Editing an antibody against a Bacillales protein

The target was a predicted transcriptional regulator from Bacillales, or possibly one domain of it.

Target sequence: MPTLGERIKQLREQNNLTQKKLAEILGFKSVRAAQYIEADQRGLDHLSIIILADYFDVSLDYLVGRSDDPRRH

Starting antibody Fv, with heavy (HC) and light (LC) chains each numbered sequentially: VH: QVHLVQSGAEVKEPGSSVTVSCKASGGTFSNAYYSWVRQAPGQGLEWMGGIFVPGGKVTSAQRFQGRVTFTADESTTTVYMDLSSLRSDDTAVYYCARRDFIISYDEDGPQSQIKESWGQGTLVTVSS VL: EIVMTQSPATLSLSSGERATLSCRASRSVDFRLAWYQQKPGQAPRLLIYDASTRETGFSARFAGSGSGTEFTLTISSLQSEDSAIYYCQQYHNIFRGTFGQGTKVEIK

Predicted complex (target, then binder):
Amino acid sequence: MPTLGERIKQLREQNNLTQKKLAEILGFKSVRAAQYIEADQRGLDHLSIIILADYFDVSLDYLVGRSDDPRRH
Amino acid sequence: QVHLVQSGAEVKEPGSSVTVSCKASGGTFSNAYYSWVRQAPGQGLEWMGGIFVPGGKVTSAQRFQGRVTFTADESTTTVYMDLSSLRSDDTAVYYCARRDFIISYDEDGPQSQIKESWGQGTLVTVSS
Amino acid sequence: EIVMTQSPATLSLSSGERATLSCRASRSVDFRLAWYQQKPGQAPRLLIYDASTRETGFSARFAGSGSGTEFTLTISSLQSEDSAIYYCQQYHNIFRGTFGQGTKVEIK
């Protein structure tokens, strides 16, 4: 199962978003924060995880790497 | 505190389009979601959709898909709703609302809060 | 789209009485449920979010409860200023919030 950072990278690329745009979505001032998140070198608070799951329209389990089913129930 | 000021009332012909603006002041655009909600005379609140300004994500209610557009201009801190192909049952007060997602920390870790601001509403009348 | 159904449509009570307003979701929305108060000629005001967290500026007389598909707003001792229409809103997806049809609360 992919990690949180790997899933975020996959979803970002699938949606044609830059790491800078990802940083903007999460309210970070620096693209470096997005780079660290995708590399699993920085965690996310639960609100940021919810924002991403809702932004990409995927289940929380898919996003955090506990399922390979992106569908929301 | 964020304040939302909307454009003035409009009277429109059927088949035309309307743009309602909503200018935000007194805050930042970080993690801000701007939604549009309308209310026909004597009726309840109807969510139309909105825009999450960071990243520009637009969502719309299915019944408005194809005739509503949401945009944001960060340089003027203004969001817009464009509704086309107007008909008489589009007569309503159109509200913009802003929802801020706030994280604060206490002894139990991060806690989320929601703060919300509403514009004054814009009456759009579509002649019958 | 998640459908929100409120009951009753109108609730007429005397000052000091306890009001109980119900909101039902067509699917589970977990705890992602807000209550709004709207007075004539005004924009709605956020009253409660996340099912039970009361917004600053509202009396402790207002209490929200419930989760999943069934939610309740309680006003423990009605005051004249509580006369309004109350709406529930789900935001299971935080970018797609739909409203119930409203409950009008009147003071006799």

None of these binders was made or tested; all structures and binding effects are computed predictions.

The first candidate changed HC Gly55 to Ser and HC Ser112 to Arg. The old residues only grazed the target, at Tyr55 and Leu47 respectively. Predicted affinity worsened, so the starting design remained the parent, the best design so far on which new edits were made. The candidate had no reliable binding pose, though larger side chains may have crowded the rim of the interface.

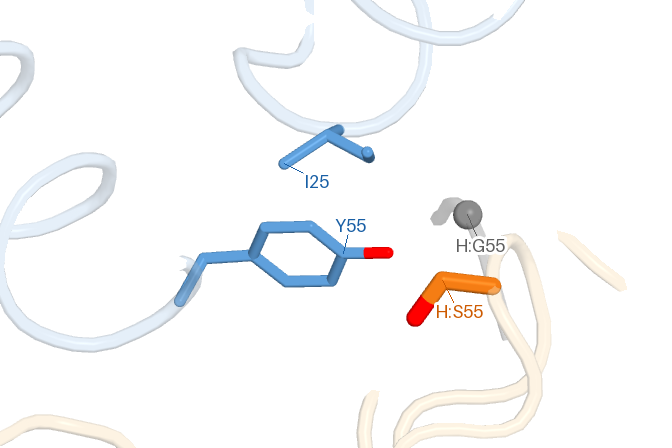
HC Gly55 to Ser near target Ile25 and Tyr55, with the old residue in gray, the new in orange and the target's in blue. The close-ups each come from a single predicted structure, whose polar contacts are dashed; only those that persist from model to model count as bonds in the text.

Next came HC Phe52 to Leu, HC Phe101 to Ile and LC Ile94 to Val. HC Phe52 rested against target Ile25 and Tyr55, LC Ile94 met target Ile51 and Asp54, and HC Phe101 had no lasting contact. These edits were predicted to leave the binder holding the target less tightly. The new contacts were uncertain, but smaller hydrophobic side chains may have filled the interface less well.

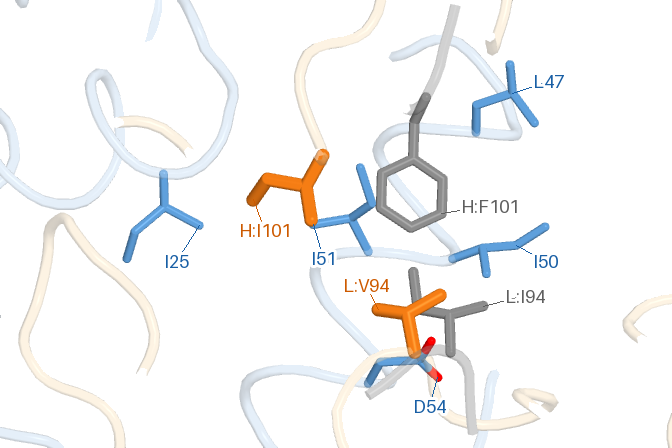
LC Ile94 to Val and HC Phe101 to Ile, with target Ile25, Leu47, Ile51 and Asp54.

The third candidate combined HC Phe52 to Ser, in CDR-H2, with HC Ile102 to Tyr and HC Ser112 to Asp, at CDR-H3 positions with little or no target contact. Against the parent, it lost on modelled binding by a wide margin. No dependable pose emerged. A small polar serine would plausibly leave bare the target's Ile25 and Tyr55, which the ring had covered.

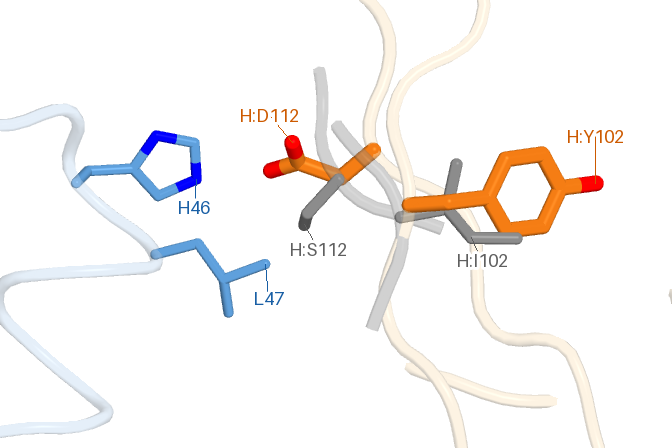
HC Ser112 to Asp and HC Ile102 to Tyr, overlaid on the parent's pose near target His46 and Leu47.

HC Gly55 to Asp, HC Pro110 to Tyr and LC Phe95 to Gly followed. The glycine brushed target Tyr55 and the proline target His46, while the phenylalanine lay against target Asp54 and Tyr55. Relative to the parent, predicted affinity decreased sharply. The complex could not be modelled with confidence; removing an aromatic contact and loosening CDR-L3 with glycine was one possible cause.

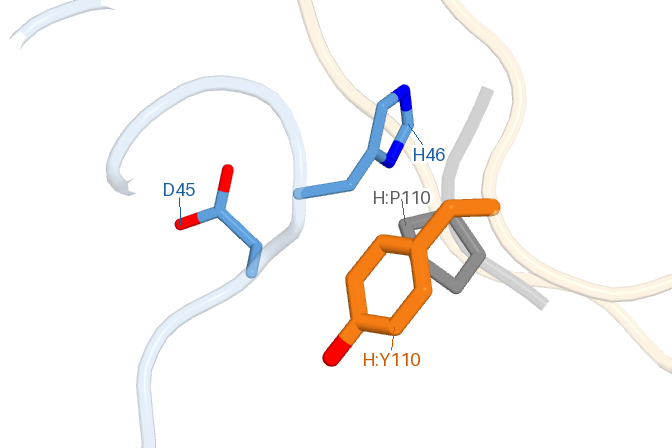
HC Pro110 to Tyr, overlaid on the parent's pose near target Asp45 and His46.

The fifth candidate carried HC Asn31 to Pro and LC Ile94 to Asn. The original asparagine just reached target Gly27, and the isoleucine touched target Ile51 and Asp54, bonding to the latter through its backbone. Computed affinity worsened, and the pose was uncertain. Proline may have distorted CDR-H1, or the new asparagine may have fitted poorly where a branched side chain had been.

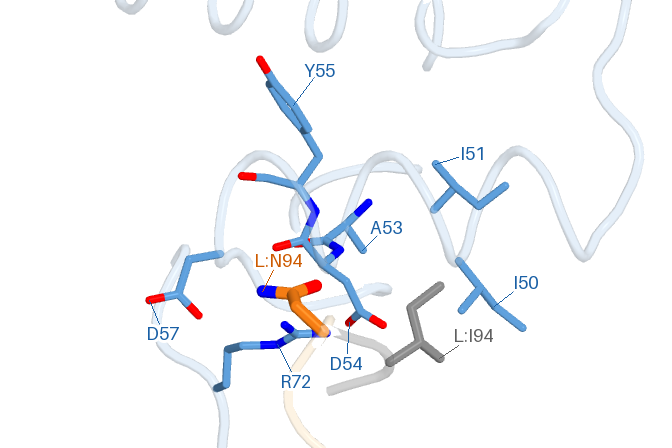
LC Ile94 to Asn, overlaid on the parent's pose near target Ile51, Asp54 and Tyr55.

HC Phe52 to Val, HC Ile103 to Val and HC Pro110 to Phe altered the ring on target Ile25 and Tyr55, the isoleucine on target Leu47 and the proline beside target His46. The resulting candidate was predicted to bind less tightly. There was no trustworthy pose to inspect, but shrinking two hydrophobic contact residues could have left gaps.

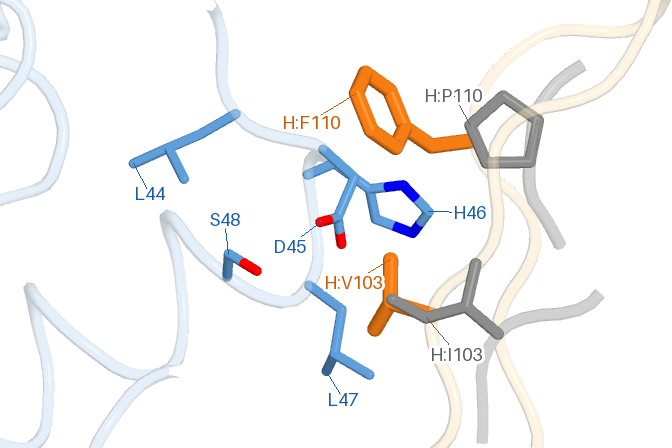
HC Ile103 to Val and HC Pro110 to Phe, overlaid on the parent's pose near target Asp45, His46 and Leu47.

The seventh candidate changed HC Asn31 to Arg, beside target Gly27, and LC Ile94 to Thr, against target Ile51 and Asp54. It beat the parent on predicted binding by a wide margin, and it became the new parent. HC Arg31 lay along target Ile25, Leu26 and Gly27, hydrogen bonding to the backbones of the first two. LC Thr94 kept the backbone bond to target Asp54 and added one from its hydroxyl, while LC Arg32 gained a salt bridge to the same aspartate. Arginine plausibly suited the exposed carbonyls at the end of a target helix, and threonine offered a donor while staying branched. Neither edit could be credited alone.

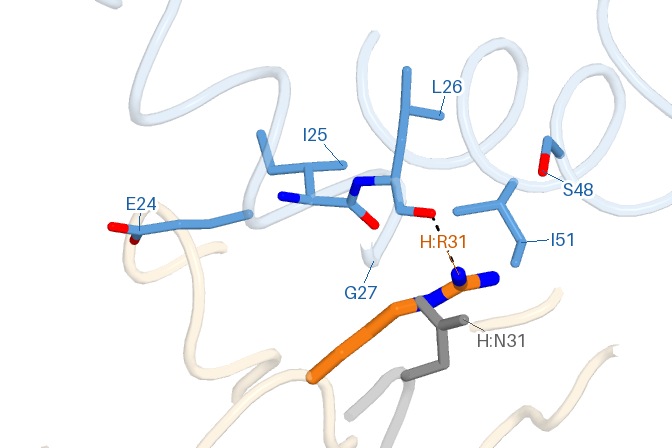
HC Asn31 to Arg, with target Ile25, Leu26 and Gly27.

On this parent came HC Arg31 to Ile, HC Gly55 to Arg and LC Thr94 to Arg. They replaced both new hydrogen bonding residues and a glycine that skimmed target Lys21 and Tyr55. Predicted affinity decreased greatly, with no reliable pose. Isoleucine's side chain cannot bond to the target backbone, and an arginine near target Lys21 may have been repelled.

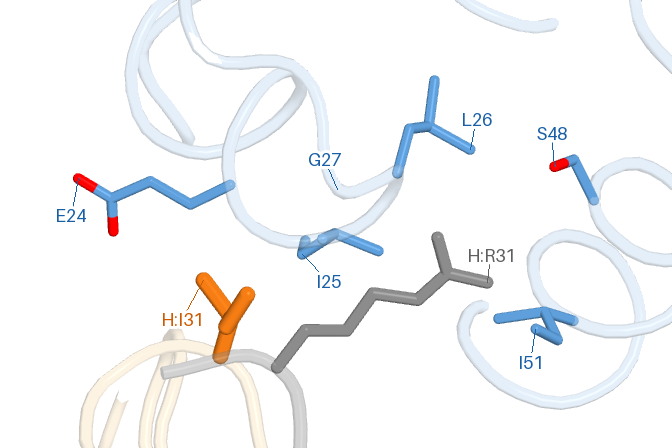
HC Arg31 to Ile, overlaid on the parent's pose near target Ile25, Leu26 and Gly27.

LC Asn93 to His and LC Thr94 to Ala changed two CDR-L3 residues touching target Asp54. Modelled affinity worsened markedly. The histidine made hydrogen bonds to target Asp57 and the backbone of target Asp54, but the alanine kept only its backbone bond. The LC Arg32 salt bridge disappeared, as did the bond from HC Arg31 to target Leu26. The network around the aspartate's carboxylate seemed to be worth more than the histidine's additions.

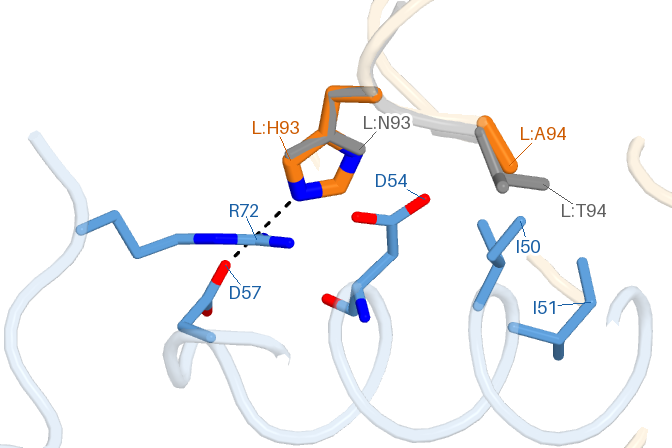
LC Asn93 to His and LC Thr94 to Ala, with target Ile51, Asp54 and Asp57.

The tenth candidate joined HC Ile103 to Asp, at the contact with target Leu47, with LC Asn93 to Ser and LC Thr94 to Ile, both at target Asp54. It was predicted to bind far less tightly. Its pose was unresolved, but restoring isoleucine removed the bonding hydroxyl, and a charge beside leucine may have been costly.

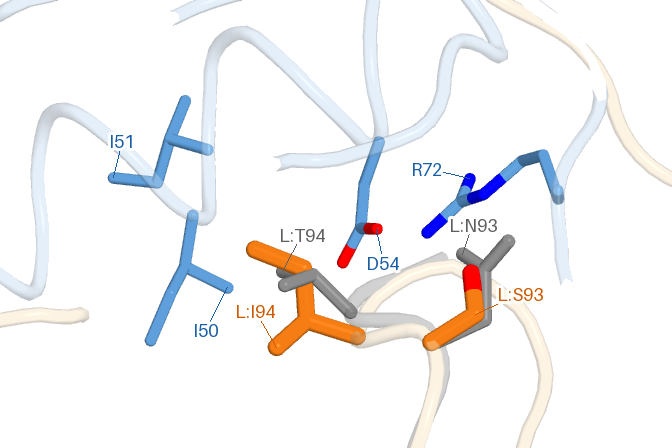
LC Thr94 to Ile and LC Asn93 to Ser, with target Ile50, Ile51 and Asp54.

HC Arg31 to Ile was then paired with LC Asn93 to Ala. The arginine had bonded to the backbone of target Ile25 and Leu26, and the asparagine had leaned on target Asp54. Against the parent, the pair lost heavily on computed binding. No convincing pose was found, perhaps because nonpolar side chains now faced two polar sites.

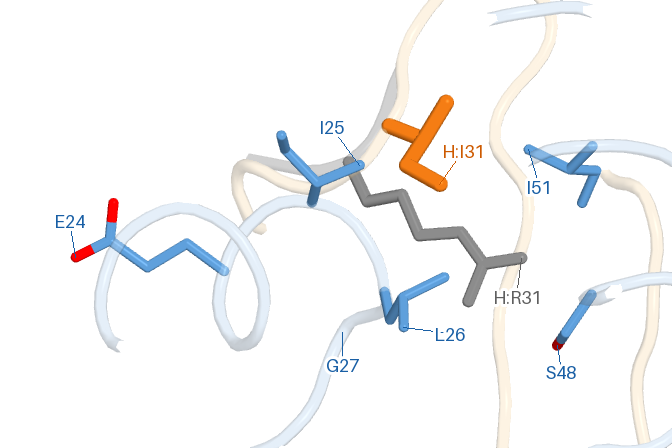
HC Arg31 to Ile, with target Ile25, Leu26 and Gly27.

The twelfth candidate changed HC Gly55 to Thr, near target Lys21 and Tyr55, and LC Arg32 to Met, at the salt bridge with target Asp54. Expected affinity fell far below the parent's, and the pose was uncertain. Uncharged methionine cannot form that bridge, a likely cost, though threonine may also have strained CDR-H2.

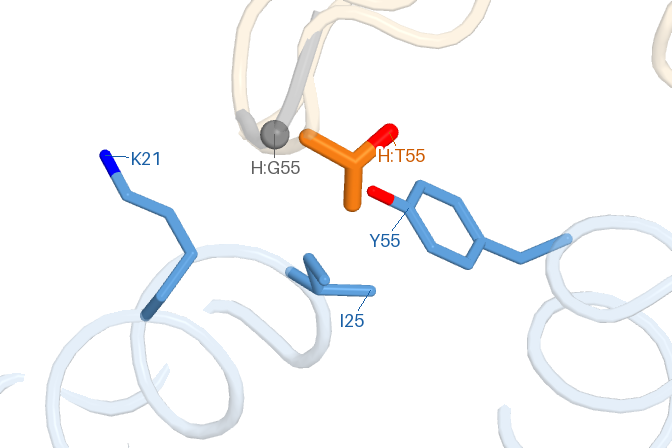
HC Gly55 to Thr, overlaid on the parent's pose near target Lys21, Ile25 and Tyr55.

HC Gly55 to Phe and HC Gly56 to Phe put rings on two residues that had lightly touched target Tyr55. Predicted affinity worsened greatly. HC Phe55 spread across target Lys21, Glu24, Ile25 and Tyr55, while HC Phe56 found no stable partner and HC Pro54 lost contact with target Ile25. The added packing may have come at the expense of a loop shape that relied on glycine.

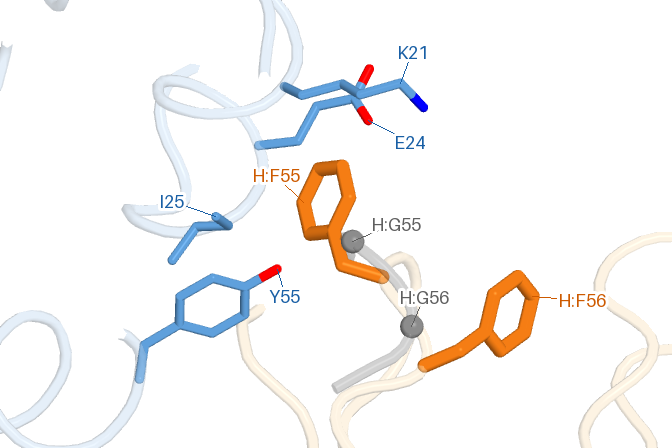
HC Gly55 to Phe and HC Gly56 to Phe, with target Lys21, Glu24, Ile25 and Tyr55.

Next were HC Arg31 to Ser, HC Phe101 to Ser and HC Ile103 to Leu. The arginine held the target's helix end, the phenylalanine had no regular partner, and the isoleucine met target Leu47. The edits were predicted to weaken binding. Neither serine made a lasting contact, but the leucine still touched target Leu47, and HC Tyr105 gained packing with target Phe28 and a hydrogen bond to target Ser48. These gains apparently did not make up for the arginine.

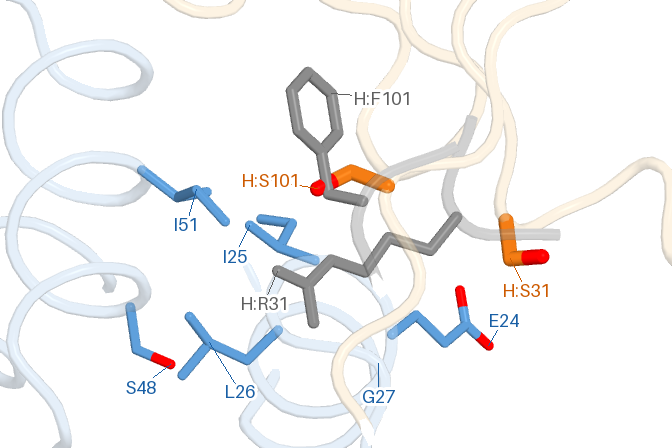
HC Arg31 to Ser and HC Phe101 to Ser, with target Ile25, Leu26, Ser48 and Ile51.

The fifteenth candidate changed HC Arg31 to Tyr at the target's helix end, HC Ile103 to Asp at target Leu47, and LC Phe95 to Val at target Asp54 and Tyr55. It lost to the parent on modelled binding by a large margin. With three contact residues altered and no dependable pose, the cause could not be singled out.

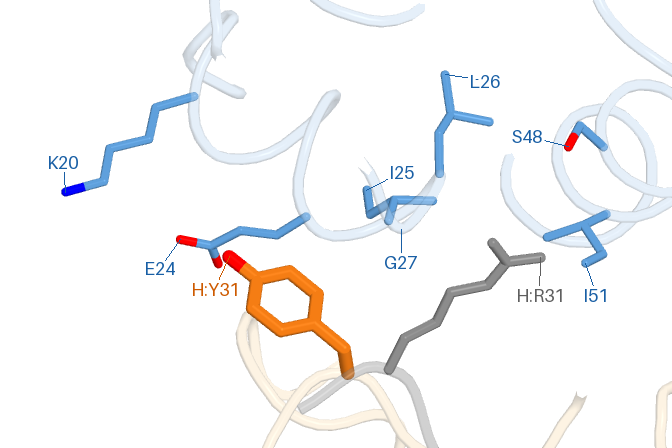
HC Arg31 to Tyr, overlaid on the parent's pose near target Ile25, Leu26 and Gly27.

HC Tyr33 to Leu, HC Ile103 to Thr and LC Glu55 to Ala came next. Of the old residues, only the isoleucine consistently touched the target, at Leu47. Predicted affinity increased, and this candidate became the parent. HC Thr103 sat against target Asp45 and hydrogen bonded to it, while HC Phe101 took up the contact with target Leu47. HC Arg31 gave up its bond to target Ile25 but gained one to target Ser48, along with packing against target Ile51. Pairing another hydroxyl with an aspartate plausibly helped, although HC Leu33 and LC Ala55, still without stable contacts, could have contributed indirectly.

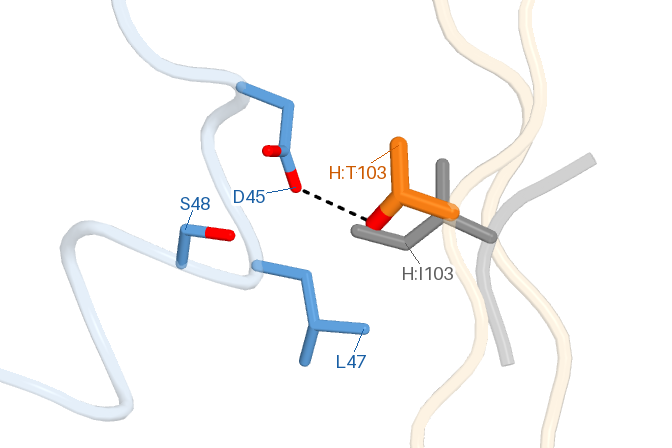
HC Ile103 to Thr, with target Asp45, Leu47 and Ser48.

The seventeenth candidate carried HC Asp106 to Ser, HC Glu107 to Pro and LC Phe31 to Asn, all at positions without persistent target contact. Computed affinity was roughly maintained, and the parent was kept. The new residues did not engage the target either, which may explain the tolerance. HC Tyr105 picked up a contact with target Phe28, to no evident benefit.

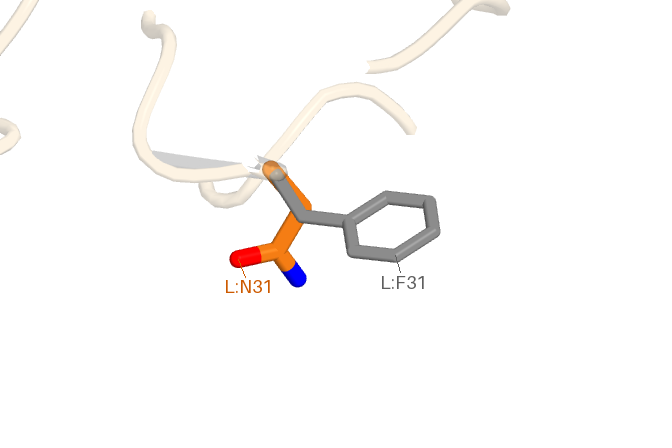
LC Phe31 to Asn, with no target residue near enough to be drawn.

Another candidate changed HC Arg31 to Phe, HC Pro54 to Tyr and LC Asn93 to Arg. The old arginine bonded to target Leu26 and Ser48, the proline rested on target Glu24 and Ile25, and the asparagine touched target Asp54. The edits left predicted binding far weaker. No reliable pose remained; lost hydrogen bonds and added bulk were both plausible reasons.

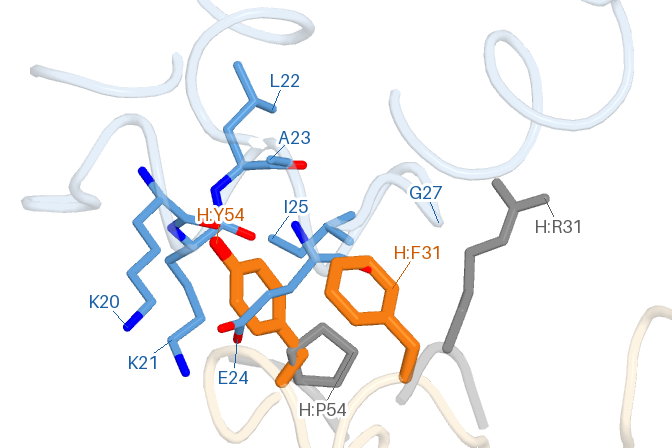
HC Arg31 to Phe and HC Pro54 to Tyr, overlaid on the parent's pose near target Lys21, Glu24, Ile25 and Gly27.

The best design overall was the sixteenth candidate, predicted to bind far better than the start through a confidently modelled interface. It carried HC Asn31 to Arg, HC Tyr33 to Leu, HC Ile103 to Thr, LC Glu55 to Ala and LC Ile94 to Thr.

Final sequence: VH: QVHLVQSGAEVKEPGSSVTVSCKASGGTFSRALYSWVRQAPGQGLEWMGGIFVPGGKVTSAQRFQGRVTFTADESTTTVYMDLSSLRSDDTAVYYCARRDFITSYDEDGPQSQIKESWGQGTLVTVSS VL: EIVMTQSPATLSLSSGERATLSCRASRSVDFRLAWYQQKPGQAPRLLIYDASTRATGFSARFAGSGSGTEFTLTISSLQSEDSAIYYCQQYHNTFRGTFGQGTKVEIK

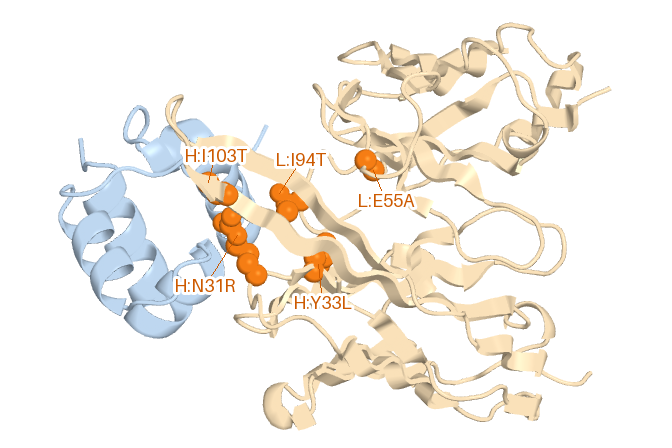
The final complex, with the target in pale blue, the binder in pale orange and the side chains that differ from the start as orange spheres.

The predictions favored hydrogen bond donors at three sites on this target. Arginine at HC 31 reached the backbone of target Leu26 and the side chain of target Ser48. Threonine at LC 94 and arginine at LC 32 held target Asp54, with LC Asn93 alongside. Threonine at HC 103 met target Asp45. Elsewhere the models favored hydrophobic cover: HC Phe52 and HC Pro54 on target Ile25, HC Phe52 and LC Phe95 on target Tyr55, and HC Phe101 on target Leu47 and Ile51. HC Lys57 and the backbone of HC Gly55 also hydrogen bonded to target Tyr55.

The predictions disfavored candidates that replaced either arginine or LC Thr94, shrank HC Phe52 or LC Phe95, gave HC Gly55 a side chain, or put aspartate at HC 103. Because edits always came in groups, these were patterns across candidates and not isolated effects. Together they favored keeping the aromatic contacts and the CDR-H2 glycines while supplying donors to the target's aspartates and exposed backbone.